Designing a Minibinder for a Vibrio DUF1090 Protein

A methionine, with its flexible, oily side chain, sits among lysines on a helical surface of a DUF1090 domain-containing protein from Vibrio. That surface is the target for a 94-residue minibinder. All structures and binding outcomes here come from computer predictions, not measurements.

Target sequence: MKLTSLLLPAFFTLASSAVFAQDCSDKTGCEEKICQIEKQLDLAKQNNNSHKEKGLTTALQNAKEHCTTDGLSDDLKGKIDDVKDDMSEHQDDLKEAMKDQKFDKVSKYKEKLAEDNKKLEQLNSELNKLQ

Starting binder: VSALTEKKIKSMSKEQLIAYIDKLIEAMNESGSYLNKQMADLLEYVEELAEKADDDDTDAIDQVKFILKNIIELLADNSSVGVSDVIADAADDD

The two are predicted to dock like this:
Amino acid sequence: MKLTSLLLPAFFTLASSAVFAQDCSDKTGCEEKICQIEKQLDLAKQNNNSHKEKGLTTALQNAKEHCTTDGLSDDLKGKIDDVKDDMSEHQDDLKEAMKDQKFDKVSKYKEKLAEDNKKLEQLNSELNKLQ
Amino acid sequence: VSALTEKKIKSMSKEQLIAYIDKLIEAMNESGSYLNKQMADLLEYVEELAEKADDDDTDAIDQVKFILKNIIELLADNSSVGVSDVIADAADDD
Repeated sequence: MKLTSLLLPAFFTLASSAVFAQDCSDKTGCEEKICQIEKQLDLAKQNNNSHKEKGLTTALQNAKEHCTTDGLSDDLKGKIDDVKDDMSEHQDDLKEAMKDQKFDKVSKYKEKLAEDNKKLEQLNSELNKLQ
Repeated sequence: VSALTEKKIKSMSKEQLIAYIDKLIEAMNESGSYLNKQMADLLEYVEELAEKADDDDTDAIDQVKFILKNIIELLADNSSVGVSDVIADAADDD
């Protein structure tokens, strides 16, 4: 009756599927941040990546002890301001490129402004979820 | 931006361009989008260029049209359907 010990290898493969099923989509703010770190920690353990596991364990403890809605909000506001500064710079570059009729630069800076606007809308959406 | 809107802009006089730019600035400021607010500021510069151009300075007027076309293309690709309709309707009403 030693064939029953061979079933243990199959048991670990099914556990791997449960790791990929963790869902953070119902969570916001600090709960979402913690959930995402837990997902990454589980993946690091699954891949036997001890350096990532150690770093993620520290990050998880720090988030559980220190994450606040005000801290997340302040971080998002800082990122929003950085994107607005980038948009101001790219607007000036676009204006100069159009004055000089530099078609390749006009195309480049229109694309950069479009990318900046998408980042800004995403950051504003994330900020609104906290409030 | 439709090809009809581009063709209409190419045919505009200086006065028609200024009136069209005024309609666009008003629409962009009402939208609440940050990109639209930025492009409204840029359209004010374009309007100033048009106002300073002599009526017979075809190079200056063509520059205004080139800049306006590129701004409208950016807005149409990145604005809501309602803002895109305002862009097209403003051109048609001139």

The binder's third helix initially lies along target Met87, Gln91 and Lys95, while its fourth meets Met98, Phe103 and Lys110. Every swap is made in the binder, on the best design so far.

1. Problem: What happens with phenylalanine in place of Gln38, lysine in place of Glu73, and asparagine in place of both Ile71 and Leu74? Solution: Predicted binding is sharply reduced, and no reliable complex emerges. Glu73 originally pairs with target Lys110, so lysine may bring repulsion, while the asparagines remove oily side chains from target Met98 and Leu113.

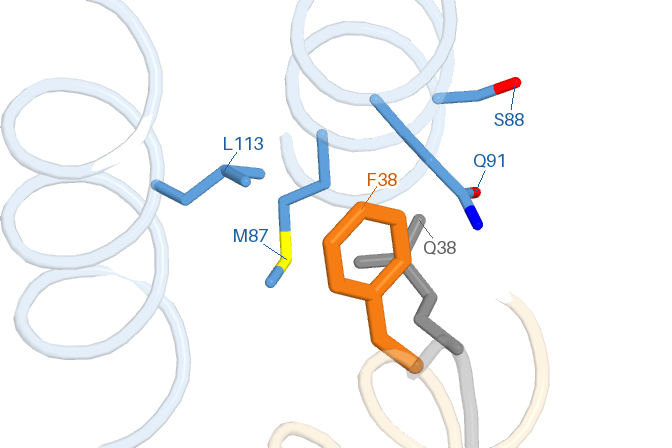
Phenylalanine in place of Gln38 near target Met87 and Gln91, with the old side chain gray, the new one orange and target residues blue. Dashes in these pictures mark polar contacts in a single prediction; the text goes by what most predictions agree on, which may be fewer bonds.

2. Problem: How about glutamate in place of Leu35, phenylalanine in place of Gln38, tyrosine in place of Asp41 and histidine in place of Ile67? Solution: Predicted binding is greatly reduced. The placement is uncertain, but putting polar groups where Leu35 and Ile67 touch target Met87 and Met98 may be costly.

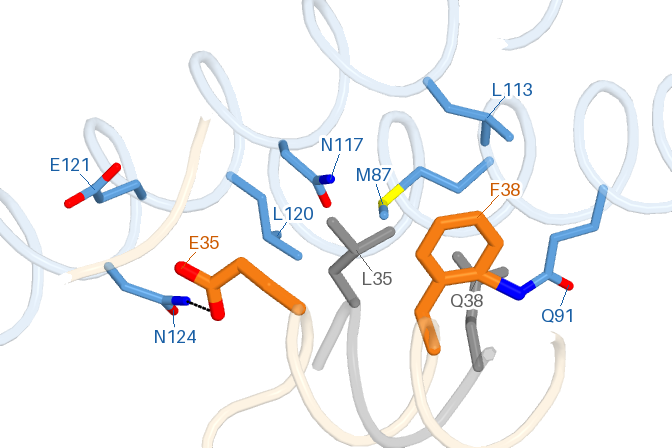
The swaps at Gln38 and Leu35, with target Met87, Gln91 and Asn117.

3. Problem: What about tryptophan in place of Tyr34, serine in place of Leu35, valine in place of Gln38 and methionine in place of Phe66? Solution: Predicted binding is much reduced, leaving no trustworthy model. Three swaps alter residues around target Met87 and the fourth alters the partner of target Phe103, so none can be singled out.

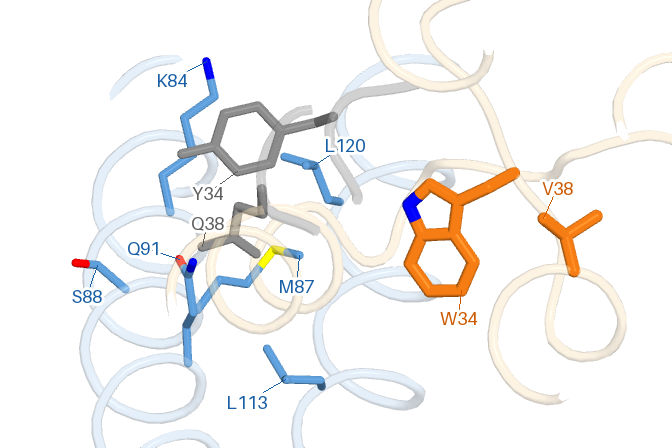
The swaps at Gln38 and Tyr34, overlaid on the earlier pose, with target Lys84, Met87 and Gln91.

4. Problem: What does aspartate in place of Asn70 do alone? Solution: It sharply reduces predicted binding and leaves the docking unresolved. Asn70 touches target Val106 and hydrogen-bonds to Lys110. An acid looks attractive beside lysine, but a charge may be hard to bury against valine.

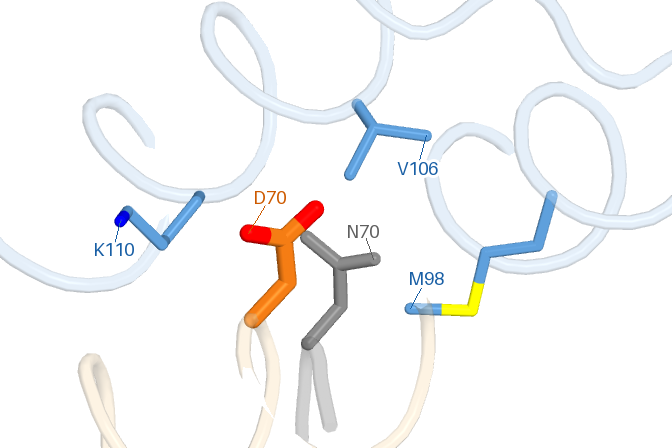
Aspartate in place of Asn70, with target Met98, Val106 and Lys110.

5. Problem: What follows from glutamate in place of Gln38, serine in place of Asp41, tyrosine in place of Phe66 and methionine in place of Ile71? Solution: Predicted binding is heavily reduced. The swaps resemble the originals in shape or character, yet disturb contacts with target Met87, Gln91, Met98 and Phe103. Without a dependable structure, the cause stays open.

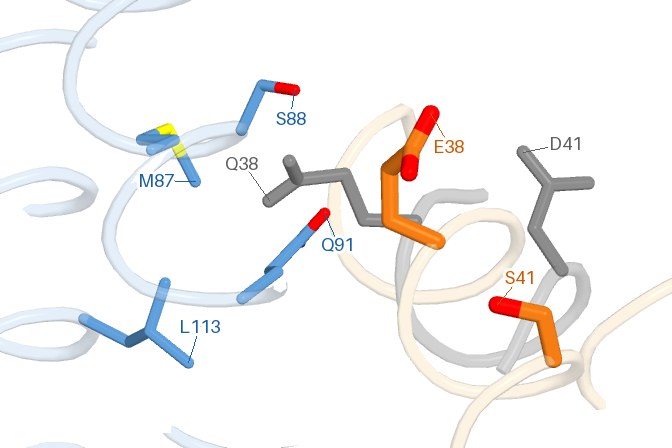
The swaps at Gln38 and Asp41, with target Met87, Ser88 and Gln91.

6. Problem: How does isoleucine in place of Phe66 fare? Solution: Predicted binding is greatly reduced, with no convincing fit. Phe66 rests against target Phe103, and a shorter, branched side chain probably cannot reproduce that meeting of rings.

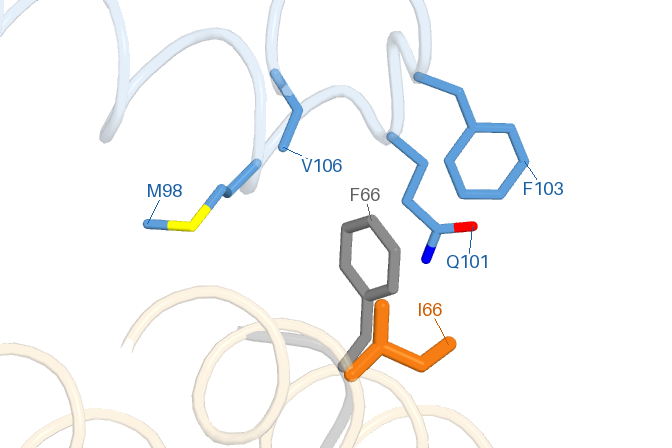
Isoleucine in place of Phe66, overlaid on the earlier pose, with target Phe103 and Val106.

7. Problem: And tyrosine in place of Ile67? Solution: Predicted binding is improved, making this the best design so far. Isoleucine touches target Met98, whereas tyrosine also reaches Lys99. Binder Gln63 shifts its hydrogen bonding from the target's Lys99 backbone to the Met98 backbone and Gln101. The broader ring plausibly covers the methionine better.

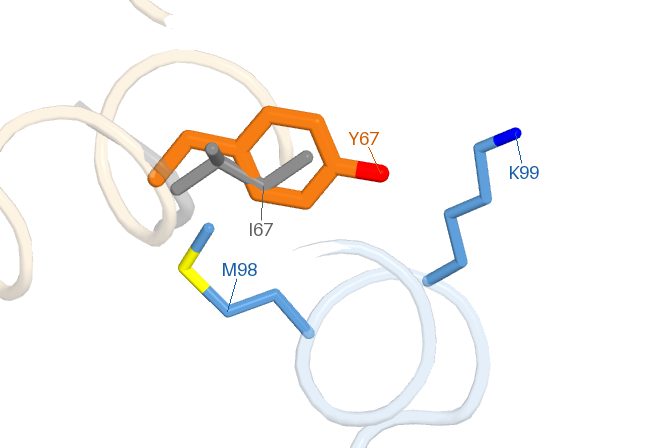
Tyrosine in place of Ile67, with target Met98 and Lys99.

8. Problem: With Tyr67 kept, what comes of glutamate in place of Met39, arginine in place of Asn70, alanine in place of Leu74 and serine in place of Asn78? Solution: Predicted binding is sharply reduced and the arrangement becomes doubtful. Arginine may repel target Lys110, and alanine probably lacks leucine's reach to target Leu113 and Ala114.

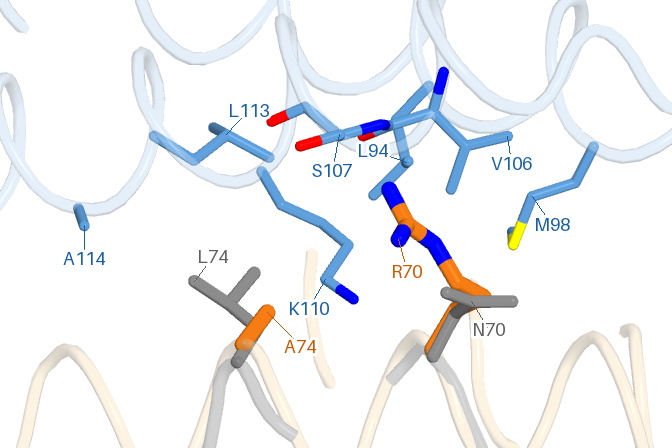
The swaps at Asn70 and Leu74, overlaid on the earlier pose, with target Val106, Lys110 and Leu113.

9. Problem: What about phenylalanine in place of Leu35, serine in place of Leu42, asparagine in place of Phe66 and aspartate in place of Asn78? Solution: Predicted binding is much reduced, with no credible complex. Losing leucine beside target Lys95 and the ring beside target Phe103 could both contribute.

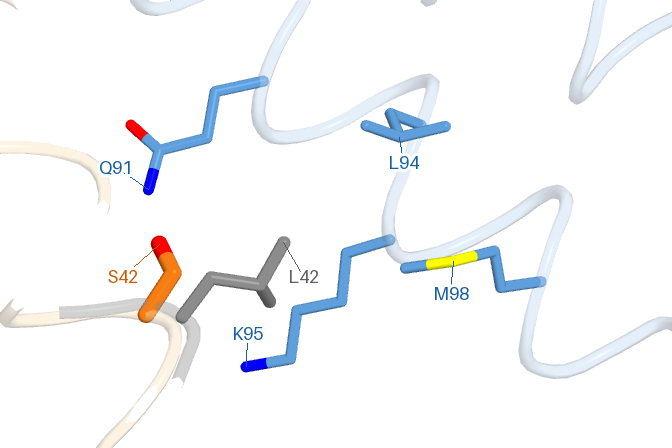
Serine in place of Leu42, overlaid on the earlier pose, with target Gln91, Leu94 and Lys95.

10. Problem: What results from leucine in place of Gln38, proline in place of Asp41, arginine in place of Gln63 and alanine in place of Asn70? Solution: Predicted binding is improved, and all four are carried forward. Leu38 gives up a side-chain hydrogen bond to target Gln91 but keeps the backbone one and adds contact with Ser88. Arg63 trades hydrogen bonds for packing against target Gln101 and Phe103. Pro41, like the aspartate, only grazes the target, and Ala70 loses the bond to Lys110. Binder Leu42 now reaches target Leu94. Better nonpolar packing may outweigh the lost bonds, though no single swap can take credit.

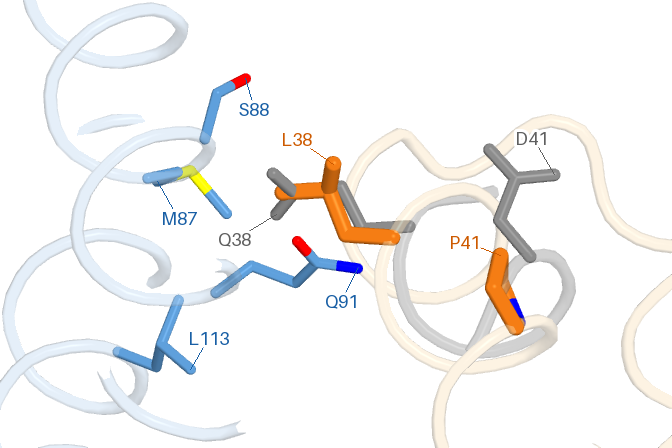
The swaps at Gln38 and Asp41, with target Met87, Ser88 and Gln91.

11. Problem: What is the effect of glycine in place of Glu30, phenylalanine in place of Tyr34, serine in place of Gly82 and valine in place of the binder's Ala91? Solution: Predicted binding is essentially unchanged, so none is kept. Only position 34 steadily touches the target, and its ring still meets Lys84, Met87 and Leu120, though the hydrogen bond to Ser88 goes.

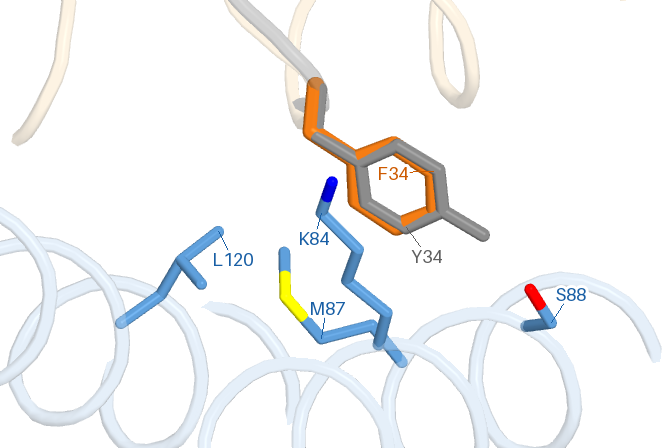
Phenylalanine in place of Tyr34, with target Lys84, Met87, Ser88 and Leu120.

12. Problem: How does valine in place of Leu42 compare? Solution: Predicted binding stays about level, and leucine remains. Valine keeps target Gln91 and exchanges Leu94 and Lys95 for Met98, suggesting some freedom in nonpolar size here.

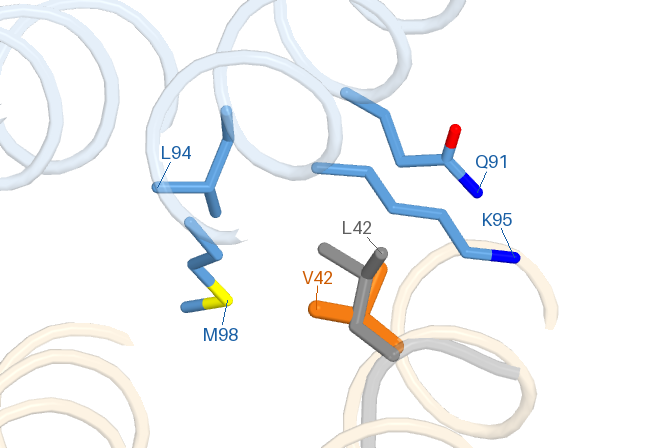
Valine in place of Leu42, with target Gln91, Leu94, Lys95 and Met98.

13. Problem: What happens with leucine in place of Tyr34, asparagine in place of Leu35, valine in place of Ile71 and threonine in place of Glu73? Solution: Predicted binding is greatly reduced. All four new side chains merely brush the target. Packing on its Met87 and Met98 thins and the salt bridge to Lys110 disappears, which together likely explains the drop.

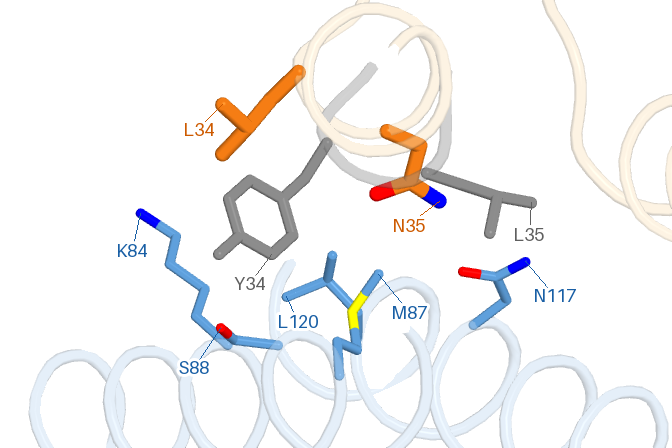
The swaps at Tyr34 and Leu35, with target Lys84, Met87, Asn117 and Leu120.

14. Problem: What does lysine in place of Tyr67 do? Solution: Predicted binding is sharply reduced, and the binder finds no clear position. By now Tyr67 packs against target Met98, Phe103 and Val106 and hydrogen-bonds to the Met98 backbone. A slender, charged chain probably suits that oily patch poorly.

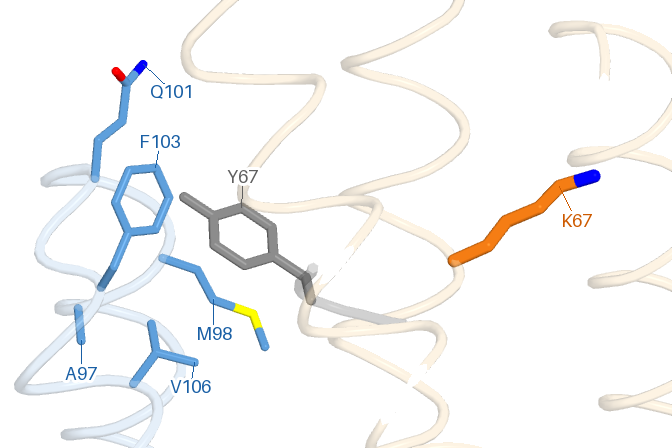
Lysine in place of Tyr67, overlaid on the earlier pose, with target Met98, Phe103 and Val106.

15. Problem: What about phenylalanine in place of Tyr34 by itself? Solution: Predicted binding is effectively unchanged, and tyrosine stays. The ring keeps its packing partners, so the hydroxyl's bond to target Ser88 appears dispensable.

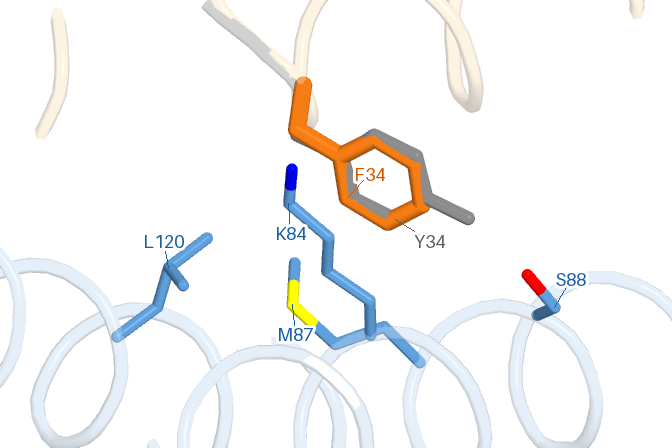
The lone phenylalanine swap at Tyr34, with target Lys84, Met87, Ser88 and Leu120.

16. Problem: What comes of aspartate in place of Leu42, tryptophan in place of both Tyr45 and Phe66, and tyrosine in place of Asn78? Solution: Predicted binding is reduced. The tryptophans retain the old contacts, and Tyr78 touches more of the target but loses the hydrogen bond to Asn117. Asp42 hydrogen-bonds to target Gln91 while abandoning Leu94 and Lys95, a possible source of the loss.

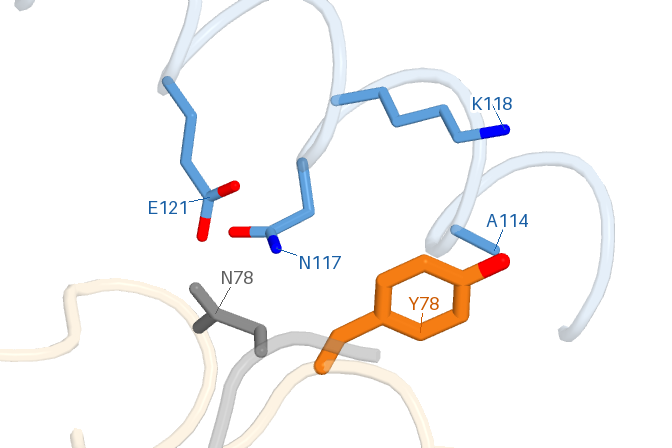
Tyrosine in place of Asn78, with target Ala114, Asn117 and Lys118.

Design 10 is the best overall. It carries Leu38, Pro41, Arg63, Tyr67 and Ala70, and its predicted binding is greatly improved over the start, with a confidently modelled interface.

Final binder: VSALTEKKIKSMSKEQLIAYIDKLIEAMNESGSYLNKLMAPLLEYVEELAEKADDDDTDAIDRVKFYLKAIIELLADNSSVGVSDVIADAADDD

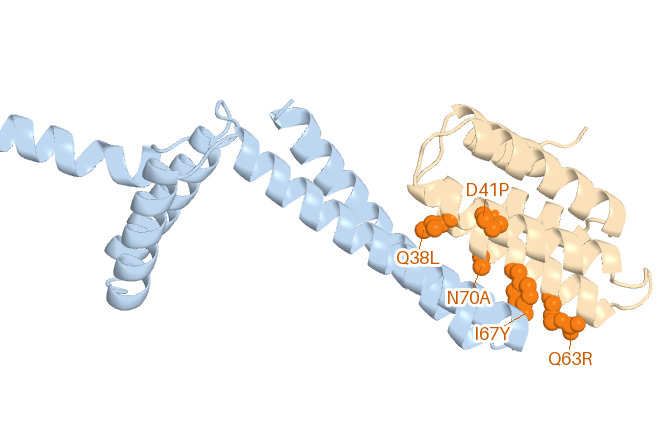
The final complex, with the target pale blue, the binder pale orange and side chains that differ from the start as orange spheres.

For this target, the predictions favor covering two oily patches. Around target Met98, Phe103 and Val106, they favor phenylalanine at binder position 66 and tyrosine at 67, supported by Tyr45, Arg63 and Ile71. Around target Met87, they favor a ring at 34, hydroxyl optional, with leucines at 35 and 38. Leucine or valine serves at 42, while binder Glu73 and Leu74 meet target Lys110 and Leu113, although several of these positions change only in groups. The clearest things to avoid are isoleucine at 66, lysine at 67 and aspartate at 70, each of which alone greatly reduces predicted binding.